Client: How does an antibody grip a patch crowded with carboxylates, which are costly to pull away from water? My target is a Streptomyces acyl carrier protein.

Its sequence is: MTSSAAPLTTTEGIQTWLRARVSHYVNIPVEQIRIDVRLTDYGMDSLAALTFSGEIEDEYGIEVPATMAWDHPTIVAISVLLRRRIDDAATAS

My starting Fv is: VH: QVHLEESGGGLVKPGGSLRLSCVASGFTFSVNIMSWIRQAPGKGLEWLSYINGDGSKTSNADSMKGRFTISRDNARSSLYLQVHSLRVEDTAVYYCARSSYDYEHKANFLKHWGQGTLVTVSS VL: QSALTQPPSASGTPGQRVTISCSGSSSNIGGNVVHWYQQLPGTAPKLLIYSNNNRPSGVPDRFSGSRSGTSASLAISGLRSEDEADYYCAAFDSSVGLGVFGTGTKVTVL

Co-folded model of the target and the binder:
Amino acid sequence: MTSSAAPLTTTEGIQTWLRARVSHYVNIPVEQIRIDVRLTDYGMDSLAALTFSGEIEDEYGIEVPATMAWDHPTIVAISVLLRRRIDDAATAS
Amino acid sequence: QVHLEESGGGLVKPGGSLRLSCVASGFTFSVNIMSWIRQAPGKGLEWLSYINGDGSKTSNADSMKGRFTISRDNARSSLYLQVHSLRVEDTAVYYCARSSYDYEHKANFLKHWGQGTLVTVSS
Amino acid sequence: QSALTQPPSASGTPGQRVTISCSGSSSNIGGNVVHWYQQLPGTAPKLLIYSNNNRPSGVPDRFSGSRSGTSASLAISGLRSEDEADYYCAAFDSSVGLGVFGTGTKVTVL
């Protein structure tokens, strides 16, 4: 999470949290992290991408595919995936 | 760094009441299904109840039968089990557990568990 | 009875393969995926296998699971002394609207 009380279930909350985590892994100030830029264009490597995926799983309590960062290579794409899975989890048994 | 910490167990006489608590940290508490599970000494696991992320839906085992109430306070990242009219057979370790969601199979499973808190019901 | 049925015990020597059955009904295993939990002596349960055959991070590949019909099975290949624990299957049961656990199997390493 962004270490703030931002609503993490909204698309904006998810994107804010994702930007903060990407900023950490690529060592670029969060203000310079755009949601529509490929993570690899910021220099995110395979190990960082797998670690990032594990953080998402632990933070949101959803299992994501091992290929997530490759199949959904931008923060906006990842946030769409996460939003759908969070909603689906809320209605599943 | 997901962590769940139960508290509120102890020794109580039959007919008594306790409020069990589970404080959660390291994750977005408000989006996850949370559960209470108990285990009587030398016995297996019993799933007592779950509550969804916003608290709008609960499901309870027949063994709870109006004596136990699950609730949550998302502002405090806390899960509760209010237990009333306790009987000797309610003696158990009570566990808090956090679900994770498998999208492929559309199923929730208990990924993280607390250490448990012991409730002993004895005269 | 809302529990899934497991043998009360299983044993093997180090290096052997041990299997644990889990028997349910159409309302639980027959329609829902199965999860497995390991409980080492004196500790809380921990997730071992989810959704029939998926290992979470940190679980060795010598643990495997399967589901067929209304039954499931956990296999431990290359048995080690640290595998001595209680093992529980679990599945959602649509008739009660809640997850149910198996009766538990104590694995002993000889």

Consultant: The site mixes those acids with exposed backbone and small nonpolar surfaces, across helices and loops. Every structure and outcome here is computed, not measured. HC and LC mark the antibody's heavy and light chains, each numbered sequentially. Each trial is compared with the parent, the best design so far.

Client: Should histidine in place of HC Lys106 be avoided?

Consultant: Yes, predicted binding drops sharply. This CDR-H3 lysine forms a salt bridge with target Asp88, which a shorter, mostly neutral histidine would probably lose. The variant cannot be placed reliably, so its contacts are unknown.

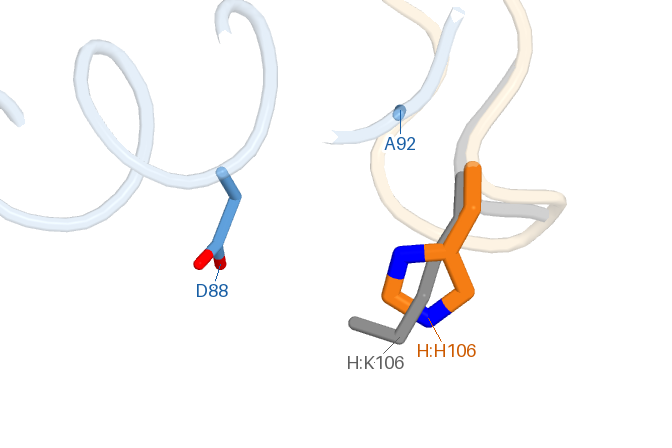
Histidine (orange) in place of HC Lys106 (gray), with target Asp88 and Ala92 (blue). The close-ups each come from a single predicted structure, whose polar contacts are dashed; some don't hold up in repeat predictions, and the text doesn't count them.

Client: How do arginines in place of HC Phe27 and Lys111 alter recognition?

Consultant: Predicted recognition worsens. In CDR-H1, Phe27 rests against target Glu59; arginine lies against target Leu8 and bonds to Glu59 through its backbone, while HC Thr28's original hydrogen bonds are disrupted. In CDR-H3, Arg111 loses the lysine's salt bridge to target Glu63. Either mutation could be responsible.

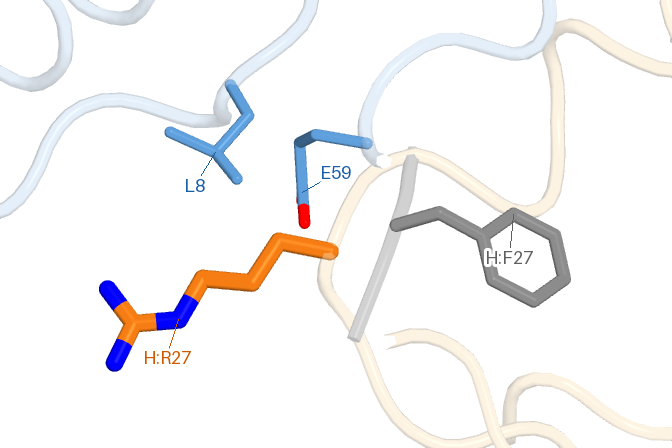
Arginine in place of HC Phe27, with target Leu8 and Glu59 and the parent overlaid on the new pose.

Client: How do asparagine in place of HC Gly26 and aspartate in place of HC Tyr101 look for binding?

Consultant: Very poor; modelled binding deteriorates greatly, with no dependable pose. Gly26 only skims the target, whereas Tyr101 in CDR-H3 pairs backbones with target Gly61 and Glu63, nestles against Ile62, Asp88, Ala89 and Ala92, and hydrogen-bonds to Asp88. Swapping that ring for an acid among acids is the likelier culprit, though unproven.

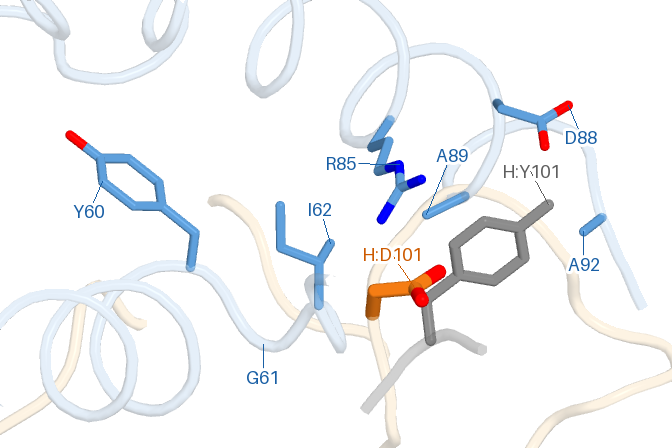
Aspartate in place of HC Tyr101, overlaid on the parent's pose, with target Ile62, Asp88, Ala89 and Ala92.

Client: Should asparagine in place of HC Ser100 be avoided?

Consultant: No, it boosts predicted binding and gives us a new parent. This CDR-H3 serine hydrogen-bonds to the backbone of target Gly61 and Ile62; asparagine reaches the backbone of Glu57 instead. Both touch Gly61 and bond to target Glu63, which now also bonds to LC Tyr50. The longer amide may span this loop better.

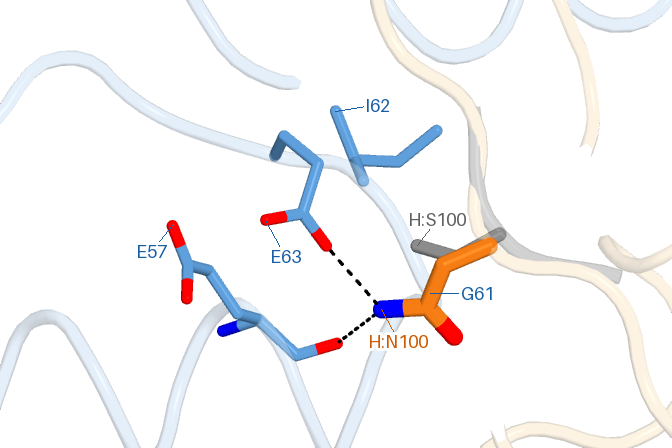
Asparagine in place of HC Ser100, with target Glu57, Gly61, Ile62 and Glu63.

Client: What happens to recognition with tyrosine in place of HC Asn100 and histidine in place of HC Lys111?

Consultant: It is predicted to worsen. Tyrosine bonds to target Asp58 but gives up asparagine's bonds to Glu57 and Glu63. Histidine loses the Glu63 salt bridge, and HC Asp102 now sits near that acid. Glu63 seems poorly compensated, but the mutations' effects cannot be separated.

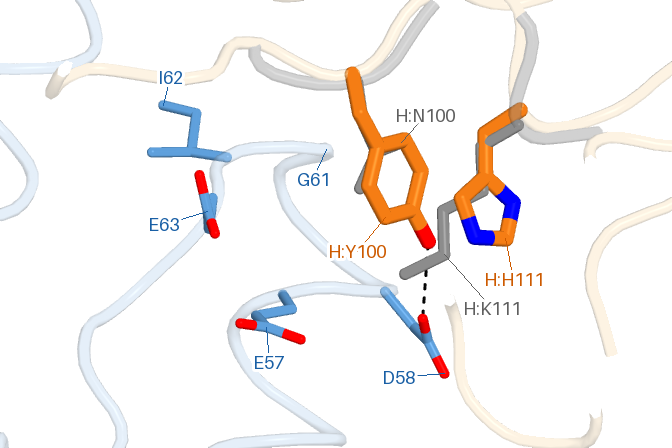
Tyrosine and histidine in place of HC Asn100 and Lys111, with target Glu57, Asp58 and Glu63.

Client: How does histidine in place of HC Lys106 look on this newer parent?

Consultant: Very poor; computed binding falls steeply. The salt bridge to target Asp88 disappears, and histidine merely brushes target Ala92 and Ser93. Lysine's reach and charge probably suit this spot better.

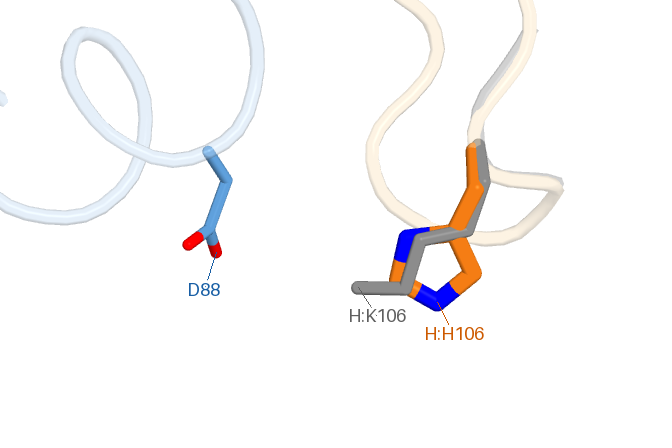
Histidine in place of HC Lys106, with target Asp88.

Client: Should I avoid leucine in place of HC Tyr101?

Consultant: Yes, expect much weaker binding. Backbone pairing survives, but leucine leans on target Ile62 and Arg85, abandoning Asp88, Ala89 and Ala92. HC Asn32 and Asn100 also lose bonds to the target's backbone. Hydrophobicity alone apparently cannot replace the ring.

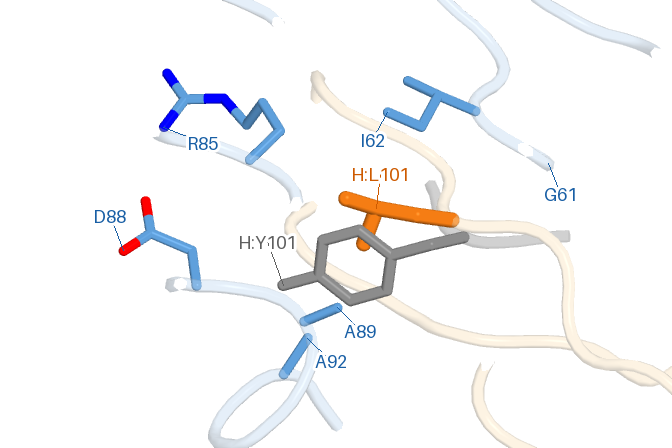
Leucine in place of HC Tyr101, with target Ile62, Arg85, Asp88, Ala89 and Ala92.

Client: How do threonine in place of HC Asn32 and serine in place of HC Asn100 affect recognition?

Consultant: Modelled recognition declines. Threonine, in CDR-H1, loses the hydrogen bond to target Tyr60's backbone, and serine retains only the bond to target Glu63. Undoing the earlier gain at HC position 100 could explain this, so threonine's own effect is unclear.

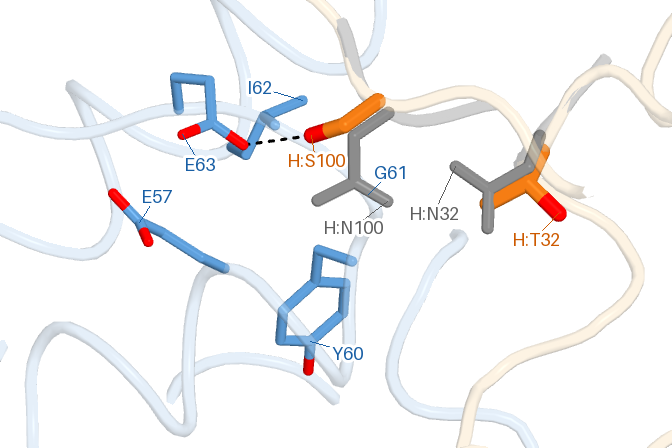
Threonine and serine in place of HC Asn32 and Asn100, with target Glu57, Tyr60 and Glu63.

Client: How does methionine in place of HC Asn52 look for binding?

Consultant: Poor; predicted binding deteriorates. This CDR-H2 asparagine grazes target Ala90, and methionine only grazes Ala90 and Ala92. The contacts don't explain the decline.

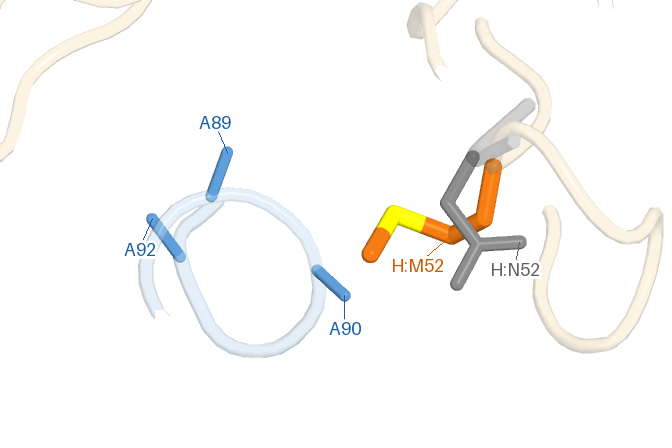
Methionine in place of HC Asn52, with target Ala89, Ala90 and Ala92.

Client: Is lysine in place of HC Thr28 one to avoid?

Consultant: Not necessarily; it's predicted to be about neutral, so the parent stays. Lysine preserves backbone pairing with target Glu59 and contact with Tyr60, while trading threonine's other Glu59 hydrogen bonds for packing. No salt bridge appears despite the neighbouring acid.

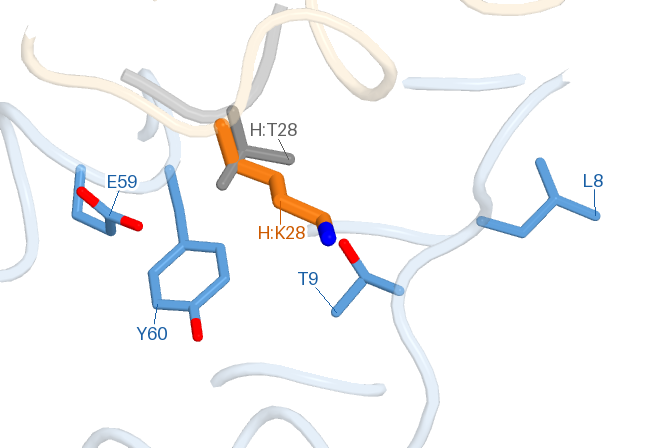
Lysine in place of HC Thr28, with target Glu59 and Tyr60.

Client: How does arginine in place of HC Asn100 alter recognition?

Consultant: Computed recognition becomes far worse. Arginine replaces asparagine's hydrogen bonds with salt bridges to target Asp58 and Glu63, but HC Asn32 loses its bond to target Tyr60, and HC Tyr101 its bond to Asp88. Its bulk may unsettle the fit, outweighing the complementary charge.

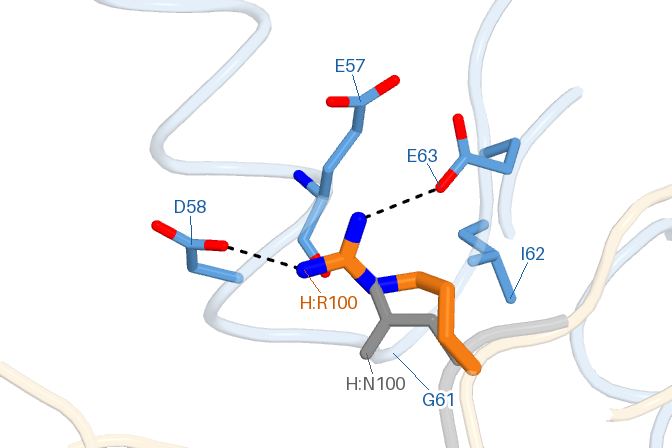
Arginine in place of HC Asn100, with target Glu57, Asp58 and Glu63.

Client: How does binding look with serine in place of HC Tyr101?

Consultant: Very poor; it is predicted to weaken drastically, and no trustworthy pose emerges. Serine has a hydroxyl too, but is presumably too small to cover target Asp88, Ala89 and Ala92 as tyrosine does.

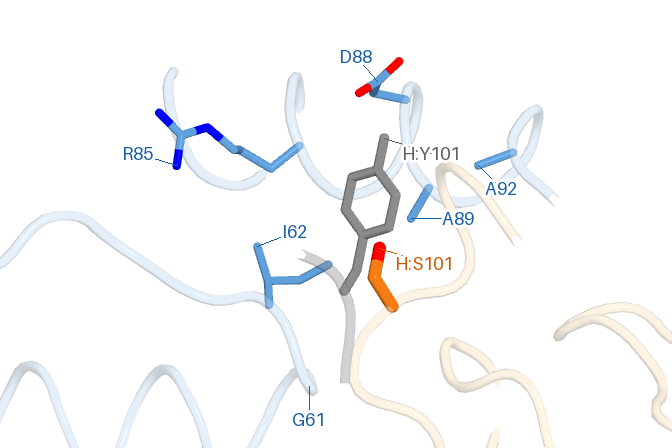
Serine in place of HC Tyr101, overlaid on the parent's pose, with target Asp88, Ala89 and Ala92.

Client: Should proline in place of HC Tyr103, with serine in place of HC Ala107, be avoided?

Consultant: No, the pair improves predicted binding, and both join the parent. Tyrosine lies against target Arg85 and Asp88, proline against Arg85 and Glu63. HC Asn32 gains a bond to target Gly61's backbone, while neither residue at HC position 107 makes lasting contact. Proline might stiffen CDR-H3, but neither mutation can take sole credit.

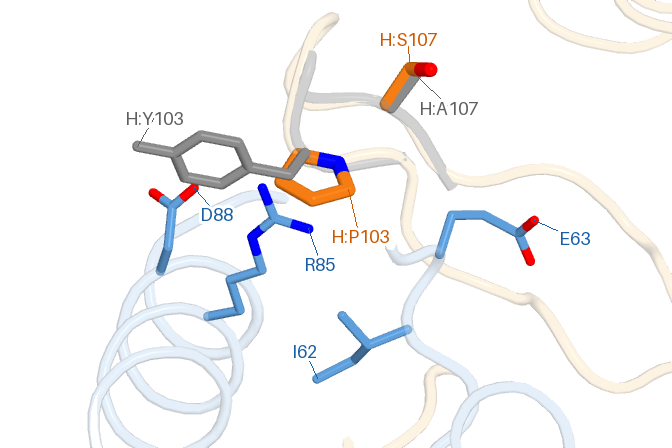
Proline and serine in place of HC Tyr103 and Ala107, with target Glu63, Arg85 and Asp88.

Client: How does alanine in place of HC Asn32 change recognition?

Consultant: Modelled recognition improves, making this the parent. Alanine gives up the bonds to target Tyr60 and Gly61 and has no stable contact itself. However, HC Val31 settles against target Thr9 and Tyr60, and HC Arg98 bonds to target Glu57's backbone. A smaller residue may allow better seating, even though HC Tyr101 and Lys106 lose their polar links to target Asp88.

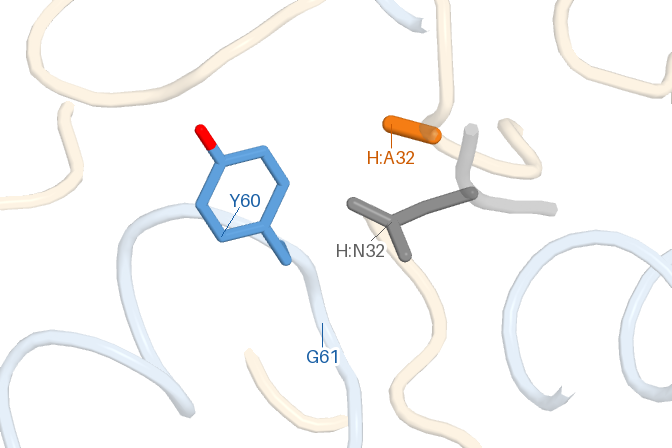
Alanine in place of HC Asn32, with target Tyr60 and Gly61.

Client: How does lysine in place of HC Tyr101 look for binding?

Consultant: Very poor; expected binding falls sharply. Lysine keeps the backbone pairing and touches target Ile62 and Ala89, but loses Asp88 and Ala92 and forms no salt bridge. A flexible chain seems a poor substitute for a broad ring.

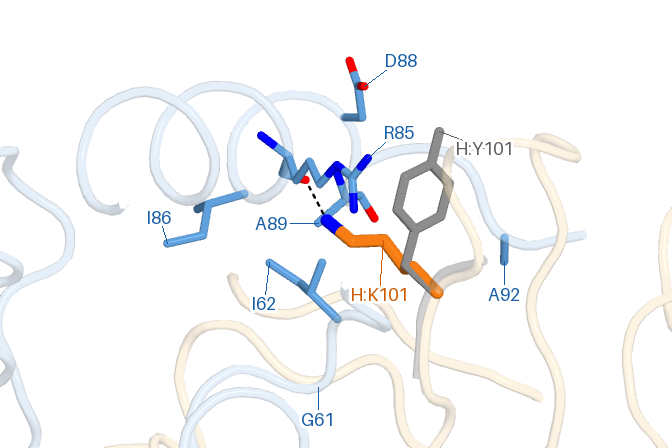
Lysine in place of HC Tyr101, with target Ile62, Asp88, Ala89 and Ala92.

Client: Which design comes out best overall?

Consultant: The one carrying HC Ala32, Asn100, Pro103 and Ser107. It is predicted to bind far better than the start, with a confidently modelled interface.

Its sequence is: VH: QVHLEESGGGLVKPGGSLRLSCVASGFTFSVAIMSWIRQAPGKGLEWLSYINGDGSKTSNADSMKGRFTISRDNARSSLYLQVHSLRVEDTAVYYCARSNYDPEHKSNFLKHWGQGTLVTVSS VL: QSALTQPPSASGTPGQRVTISCSGSSSNIGGNVVHWYQQLPGTAPKLLIYSNNNRPSGVPDRFSGSRSGTSASLAISGLRSEDEADYYCAAFDSSVGLGVFGTGTKVTVL

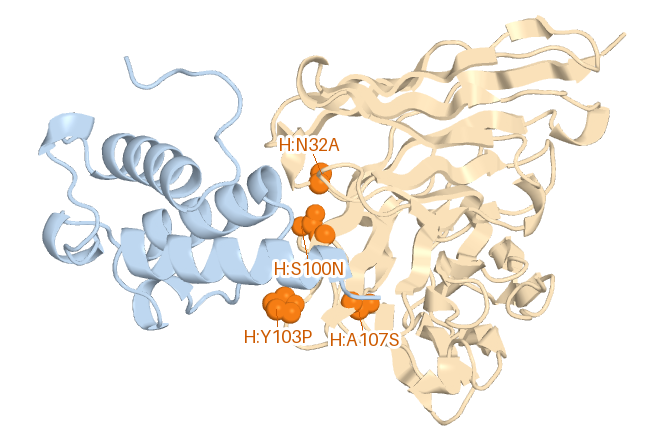
The final complex, with the target pale blue, the antibody pale orange and the mutated side chains as orange spheres.

Client: So what does this target want from a binder?

Consultant: The predictions favor gripping its exposed backbone, with HC Thr28 at target Glu59, HC Arg98 at Glu57 and Asp58, and HC Tyr101 at Gly61 and Glu63. They favor tyrosine's ring at HC 101, a compact neutral amide at HC 100, and a small alanine at HC 32 beside the nonpolar contact of Val31. HC Pro103 and Ser107 are supported only as a pair. Lysine is preferred at HC 111, where it pairs with target Glu57 and Glu63, and over histidine at HC 106, although that salt bridge is absent from the final model.

They argue against replacing HC Tyr101, putting bulky residues at HC 100, or using methionine at HC 52. Acidic as the site is, no trial that adds positive charge improves predicted binding, so fit appears to come first.